Scientist: The target is a flavin reductase like domain-containing protein from Rhodobacterales, and the site is a patch of strands and neighbouring loops.

The target sequence is MAKRESETLVPSRLVDEYKTAMRHVASQVAVVTFPTEAGRNGITCTAICSASTEPPALVVSINRSTEACDAIAKAGVFVVNHLNEEQSEIARQFSSSGNAQQRFSVGFWSVGETGAPILGAATANFECRVEKVMEFGEHRMFVGTVVSVQIDDGSALLYRDGFFRRLVVE

The starting 73-residue minibinder is SEAEEEIKYLKAFAIAHKAEVMKKGGDVKKLSSKELAQVYQGVPNYLVANFPDEILVGRIVRRLYKEIKEALK

The two are predicted to dock like this:
Amino acid sequence: MAKRESETLVPSRLVDEYKTAMRHVASQVAVVTFPTEAGRNGITCTAICSASTEPPALVVSINRSTEACDAIAKAGVFVVNHLNEEQSEIARQFSSSGNAQQRFSVGFWSVGETGAPILGAATANFECRVEKVMEFGEHRMFVGTVVSVQIDDGSALLYRDGFFRRLVVE
Amino acid sequence: SEAEEEIKYLKAFAIAHKAEVMKKGGDVKKLSSKELAQVYQGVPNYLVANFPDEILVGRIVRRLYKEIKEALK
């Protein structure tokens, strides 16, 4: 059984300050979905960014303690489903401790080209194949090459400081 | 083609679901987005239960969703 990681890396005060500061960053909410041996699952995520346009690629960062982290690595594919402002209940389902059947009972889902679930009416869906995997701290980062995209008209669902937020168009 | 035959079948199934809505006094064109999603969700479940190629079914379902949404604008 592995021992816990080293505890001397940084002062706990800086860790708390970092967490507090990161709550001030607004991000669009996504659900990262993937196939599993038992069927399908997903996880709510905001840690997503573009990595490349040629080839099209993005990065998702998933906590290693989650079942999703190992499941994505095993599946080798995933979809990033960027939520619209009317889809906050989906965000809650995929961030809670409920089982996959409960999670997928909300929203409209279909099977993508990768075999991973695609959320209907999301502002964008990116179907990805895992290209690279890196670990740092308590997270695993997946570089995914994008093999298919969908878009829809809705406005983004944002998250900041523990609350869902809406865009204001200027 | 295989895709064209599947689309024809989906349209027939969607018509049957429309009939169930009409039995409850509803008009498909007067349905809310939530009500339409419930009718539409029945079509994907039927297809998954009756056709083995779930990726093909997924393509058809996403196309049907776009067609219905456009028709209701």
């Amino acid at each position: 059984m592995a021992k816990r990681e080293s505890e001397t890396l940084v002062p706990s005060r800086l860790v708390d300050e970092y967490k507090t500061a990161m709550r001030h960053v607004a991000s669009q909410v996504a659900v990262v979905t993937f196939p599993t041996e038992a069927g399908r699952n997903g996880i709510t995520c905001t840690a997503i960014c573009s990595a490349s346009t040629e080839p099209p690629a993005l990065v998702v960062s998933i906590n290693r303690s989650t079942e999703a982290c190992d499941a994505i690595a095993k599946a080798g594919v995933f979809v990033v489903n960027h939520l619209n402002e009317e889809q906050s209940e989906i965000a809650r389902q995929f961030s809670s401790s409920g089982n996959a059947q409960q999670r997928f009972s909300v929203g409209f889902w279909s099977v993508g080209e990768t075999g991973a679930p695609i959320l209907g009416a999301a502002t964008a869906n990116f179907e990805c194949r895992v290209e690279k995997v890196m670990e740092f701290g308590e997270h695993r980062m997946f570089v995914g090459t994008v093999v298919s995209v969908q878009i829809d008209d809705g406005s983004a669902l944002l998250y900041r400081d523990g609350f869902f937020r809406r865009l204001v168009v200027e | 083609s295989e895709a064209e035959e599947e689309i024809k079948y989906l349209k027939a199934f969607a018509i049957a679901h429309k009939a169930e809505v009409m039995k409850k006094g509803g008009d498909v064109k007067k349905l809310s987005s939530k009500e339409l999603a419930q009718v539409y969700q029945g079509v994907p479940n039927y297809l998954v239960a009756n056709f083995p190629d779930e990726i093909l079914v997924g393509r058809i379902v996403r196309r049907l969703y776009k067609e219905i949404k456009e028709a209701l604008k």

Colleague: Every structure and binding outcome here is a computed prediction, not a measurement.

Scientist: Binder P44, in helix 2, only grazes target F108. Should I worry about the mutation P44Y?

Colleague: No, predicted binding improves greatly, making this the reference, our best design so far. Y44 packs against target F108 and S110 and hydrogen-bonds to the V111 backbone, though two salt bridges disappear elsewhere. Tyrosine probably fills empty space, and removing proline may steady the helix.

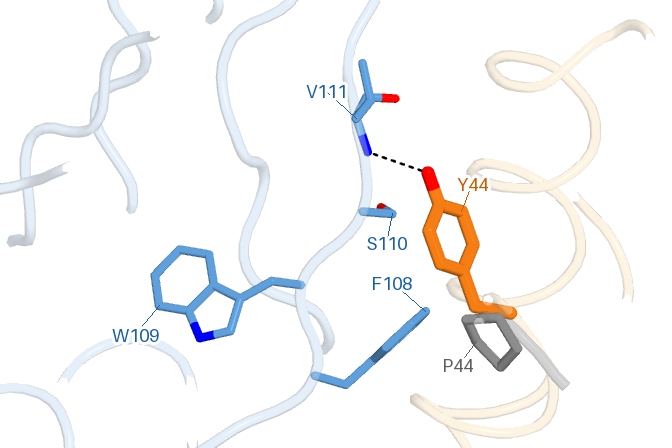
P44Y beside target F108, W109, S110 and V111, with the old side chain gray, the new orange and target residues blue. Each close-up shows one of several predicted models, with close polar atoms joined by dashes; a bond that most other predictions lack is treated as absent in the text.

Scientist: Binder Y40 rests on target F108, and I55, in helix 3, on target G112 and E113. Would Y40F/I55L be preferred?

Colleague: No, the reference is predicted to bind far better. F40 keeps its contact, but L55 moves to target V111 and the binder shifts. Leucine's different branching may fit poorly, though neither mutation is isolated.

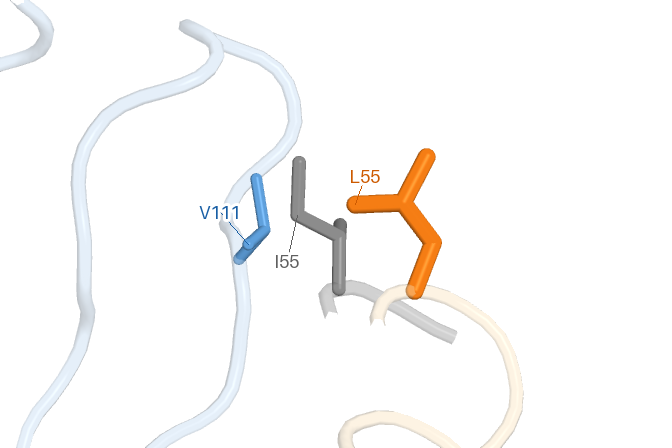
I55L near target V111, with the old binder laid onto the new pose.

Scientist: Binder E54, in helix 3, touches target V111. Is E54W better, worse or a tie?

Colleague: Far worse, by prediction. W54 contacts target R40 and V111, but the binder moves, and its A37 leaves target G107. The large ring probably cannot fit the original arrangement.

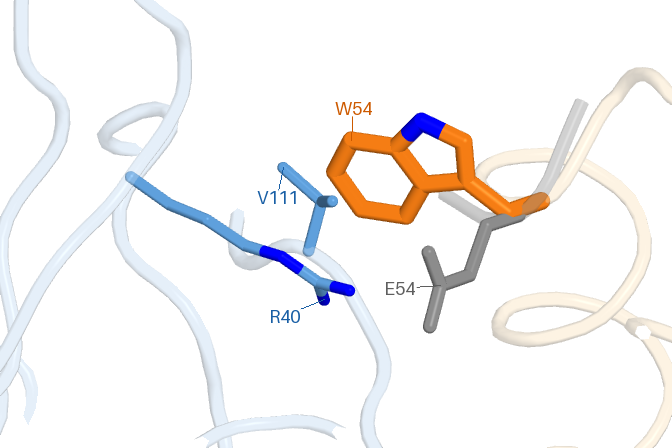
E54W near target R40 and V111, with the old binder laid onto the new pose.

Scientist: Could E54Y, at that same contact with target V111, hurt binding?

Colleague: Yes, predicted binding worsens sharply. Y54 meets target R40 instead, and the binder shifts again. The position seems to suit glutamate's shape or charge.

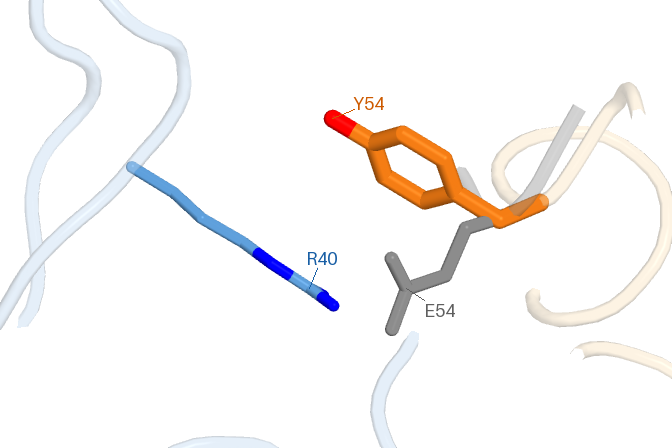
E54Y near target R40, with the old binder laid onto the new pose.

Scientist: In helix 3, I55 touches target G112 and E113, and K66 touches target D152. Would I55T/K66Y beat the reference?

Colleague: No, the reference is expected to bind far better. The variant cannot be placed reliably, so there are no contacts to explain why.

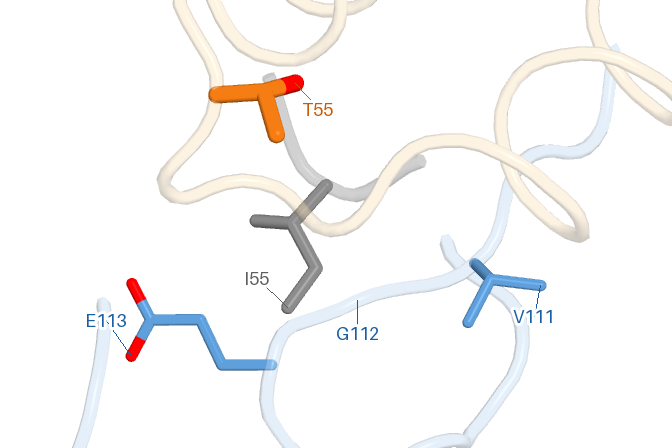
I55T near target V111, G112 and E113, with the variant laid onto the earlier pose.

Scientist: V61 and Y65, in helix 3, both press on target F108, and Y65 also reaches target G120 and A121. How would you tag V61A/Y65F?

Colleague: Far worse in the model. The binder shifts, with A61 meeting target S110 and F65 keeping only target F108. Trimming both side chains probably loosens the packing around that ring.

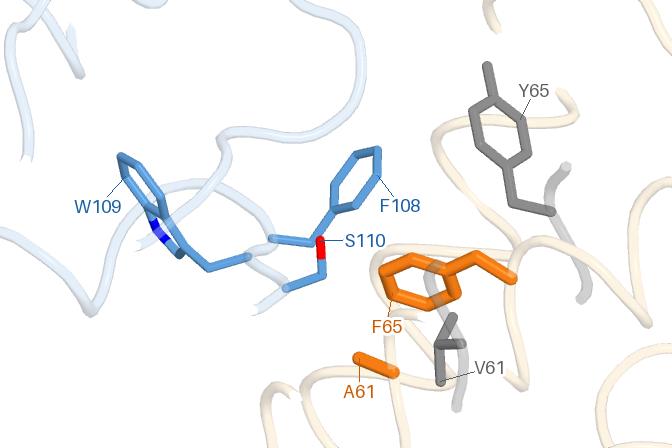
V61A/Y65F near target F108, W109 and S110, with the old binder laid onto the new pose.

Scientist: Binder Y44 contacts target F108, S110 and V111, while K66 meets target D152. Should Y44H/K66P concern me?

Colleague: Yes, binding is predicted to worsen greatly. In a shifted pose, H44 hydrogen-bonds to the target's F104 backbone and touches G107, F108 and W109, while P66 has no lasting contact. Losing tyrosine and putting proline in a helix could both contribute.

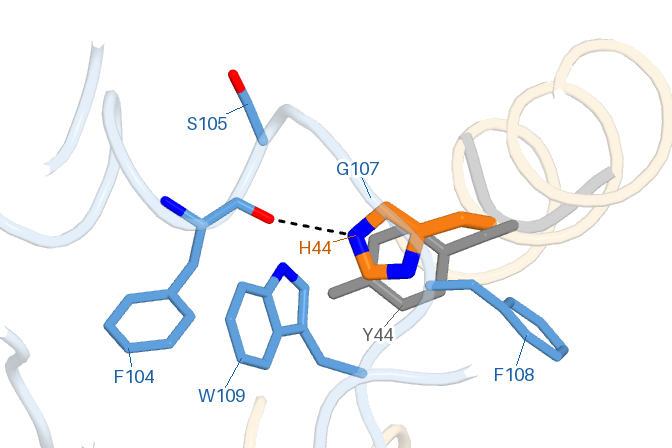
Y44H near target F104, G107, F108 and W109, with the old binder laid onto the new pose.

Scientist: Q41, in helix 2, touches target F108 and hydrogen-bonds to the W109 backbone. R62, in helix 3, hydrogen-bonds to target S110 and lies against F108, I118 and G120. Would Q41W/R62W be preferred?

Colleague: No, the predictions strongly favor the reference. W41 bonds to the target backbone at S105 and G107, and W62 covers a patch including target I118 and Q150. However, binder Y44 loses target S110 and V111, suggesting that the added bulk displaces it.

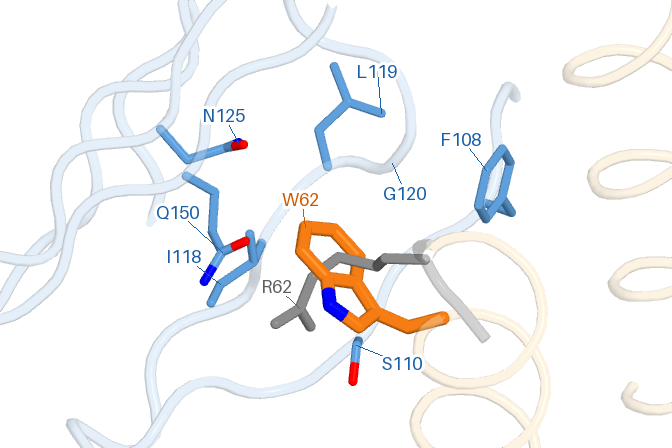
R62W among target S110, I118, L119, G120 and Q150.

Scientist: Binder E54 touches target V111, and Y65 covers target F108, G120 and A121. Better, worse or tie for E54D/Y65W?

Colleague: Far worse, as computed, with no dependable placement. The shorter acid or the larger ring may fit badly, but that is conjecture.

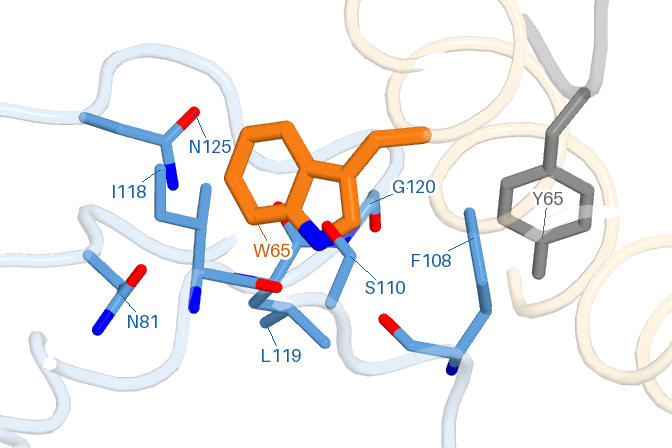
Y65W near target F108, I118 and G120, with the variant laid onto the earlier pose.

Scientist: Binder Y40 touches target F108. K69, in helix 3, touches target A121 and forms a salt bridge with E86. Should I worry about Y40F/K69R?

Colleague: No, predicted binding improves, and both mutations join the reference. F40 stays on target F108, while R69 keeps target A121 and pairs with D152 instead. Arginine may reach that acid more readily, and ring packing needs no hydroxyl, but either mutation could be responsible.

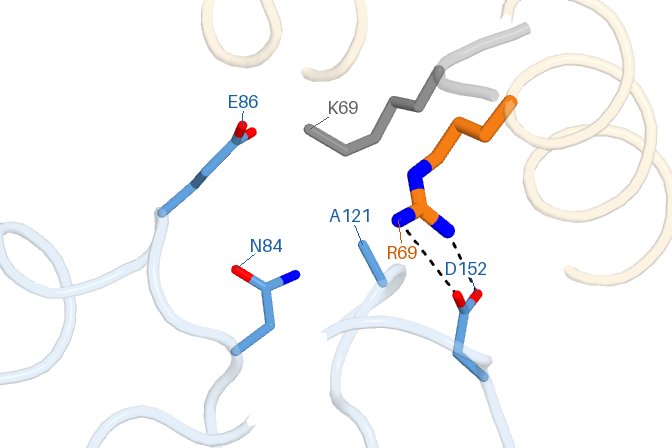
K69R near target N84, E86, A121 and D152.

Scientist: I7 and Y9, in helix 1, make no consistent target contact. Would I7K/Y9I be preferred?

Colleague: Yes, it is predicted to bind better and becomes the reference. Neither new residue engages the target, and binder R62 loses target F108, so the contacts don't explain the gain.

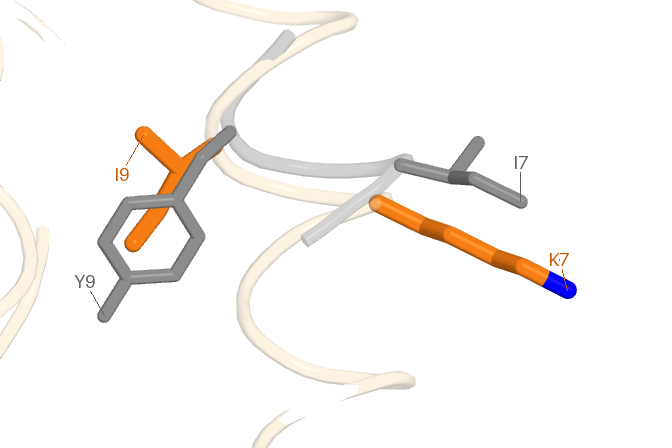
I7K/Y9I, with no target residue close enough to draw.

Scientist: Binder Q41 meets target F108 and the W109 backbone. What is your tag for Q41T?

Colleague: A predicted tie, so Q41 stays. T41 only brushes target G107 and F108, which suggests that glutamine's hydrogen bond is dispensable.

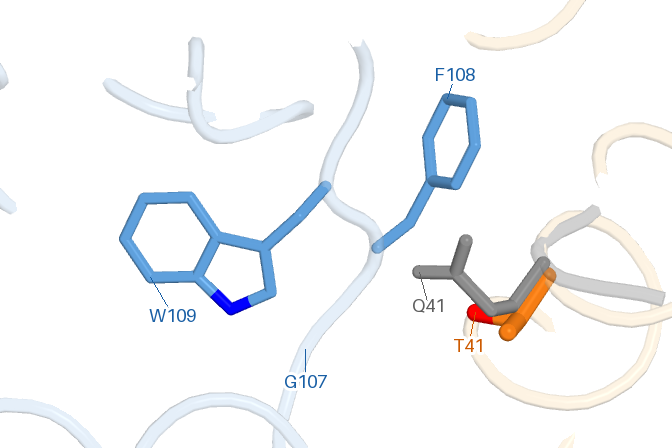
Q41T near target G107, F108 and W109.

Scientist: G42, in helix 2, has no stable target contact, and the binder's terminal K73 skims target D153. Might G42A/K73R harm binding?

Colleague: No, predicted binding hardly changes, and the reference stands. A42 remains uninvolved, while R73 forms a salt bridge with target D152. That may add little because binder R69 already pairs there.

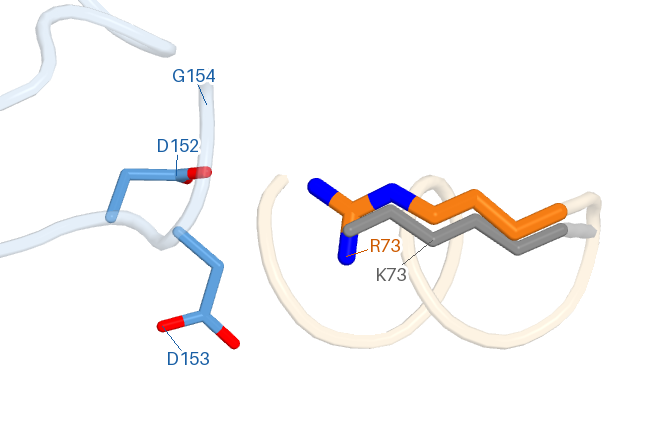
K73R near target D152, D153 and G154.

Scientist: Binder Q41 contacts target F108 and W109, and G58, in helix 3, just reaches target S110. Would you choose Q41W/G58N over the reference?

Colleague: No, modelled binding is far worse, and no reliable pose emerges. Both mutations add bulk, so crowding is plausible but unconfirmed.

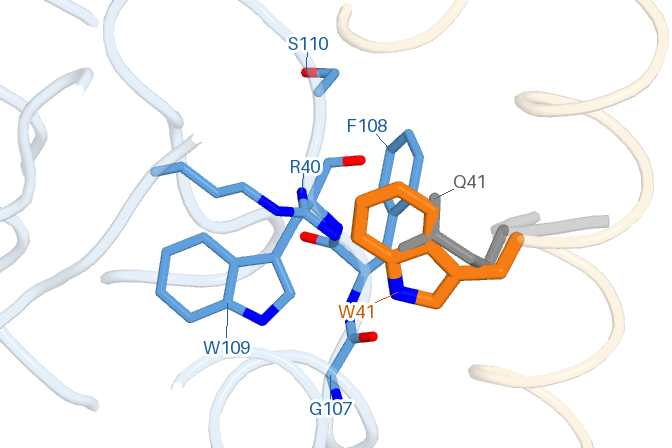
Q41W near target G107, F108 and W109, with the variant laid onto the earlier pose.

Scientist: Binder Y44 and V61 both touch target F108, and Y44 also contacts target S110 and the V111 backbone. Better, worse or tie for Y44L/V61I?

Colleague: Worse, by prediction. Both keep their packing partners, but leucine cannot make the hydrogen bond to target V111. That loss is a likely cause, although I61 may contribute.

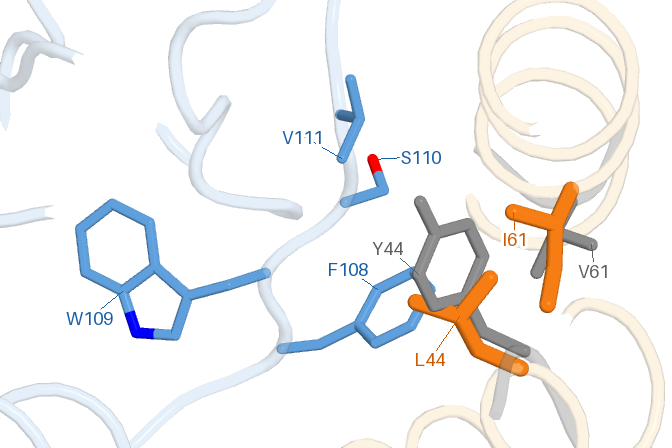
Y44L/V61I near target F108, W109, S110 and V111.

Scientist: In helix 2, A37 sits against target G107, and F40 against target F108. Is A37R/F40Y cause for concern?

Colleague: Yes, binding is expected to worsen. Both contacts persist, but binder S33 loses its hydrogen bond to target E86. Arginine's bulk or the restored hydroxyl may disturb the local fit.

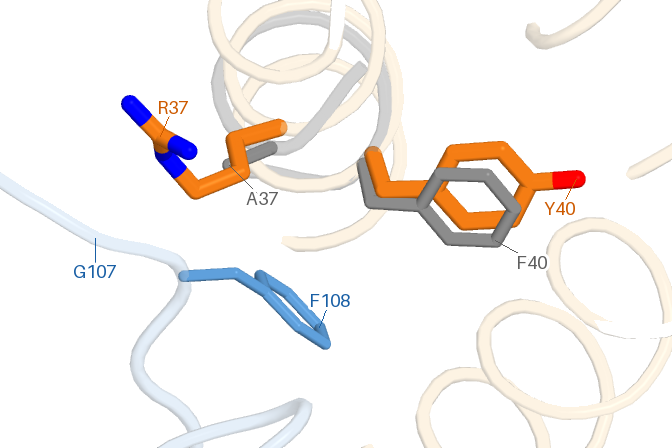
A37R/F40Y near target G107 and F108.

Scientist: V21, in helix 1, and I60, in helix 3, lack persistent target contacts. Would V21I/I60V be preferred?

Colleague: No, predicted binding is about equal, so the reference stays. Neither replacement engages the target, which probably explains why these conservative mutations matter little.

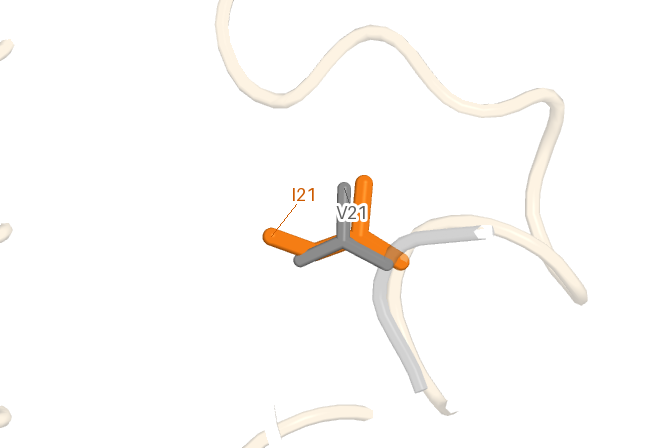
V21I, with no target residue close enough to draw.

Scientist: Which design is best overall?

Colleague: The one carrying I7K/Y9I/Y40F/P44Y/K69R. It has a confidently modelled interface and is predicted to bind far better than the start.

Its sequence is SEAEEEKKILKAFAIAHKAEVMKKGGDVKKLSSKELAQVFQGVYNYLVANFPDEILVGRIVRRLYKEIREALK

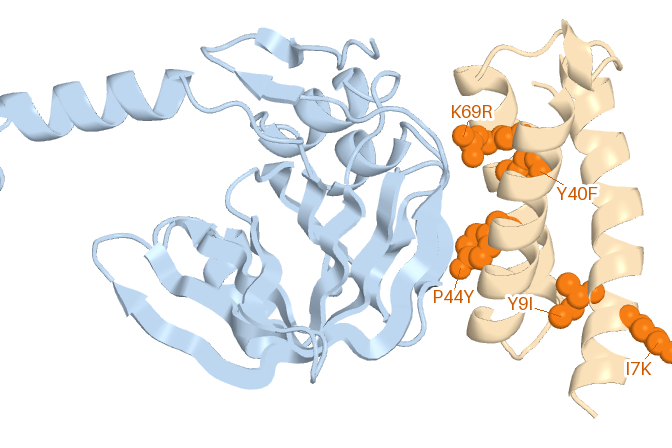
The final complex, with the target pale blue, the binder pale orange and side chains that differ from the start as orange spheres.

Scientist: So what does this target want from a binder?

Colleague: The predictions favor surrounding target F108 with aromatic and hydrophobic side chains, here binder F40, Y44, V61 and Y65. Tyrosine at 44 has the clearest support, combining packing with a hydrogen bond to the target's V111 backbone. Nearby, the favored design uses long, basic side chains: R62 hydrogen-bonds to target S110, V111 and Q150, and R69 pairs with target D152.

On the binder, the predictions also favor keeping E54 and I55, small residues at 37 and 58, and the unexplained K7/I9 pair, while 41 accepts glutamine or threonine. They disfavor aromatics at 54. Less certainly, because those mutations come in pairs, they disfavor tryptophan at 41, 62 or 65, proline at 66, and trimming 61 and 65 together. New contacts bring no predicted benefit here when they come with a shift in the binder's pose.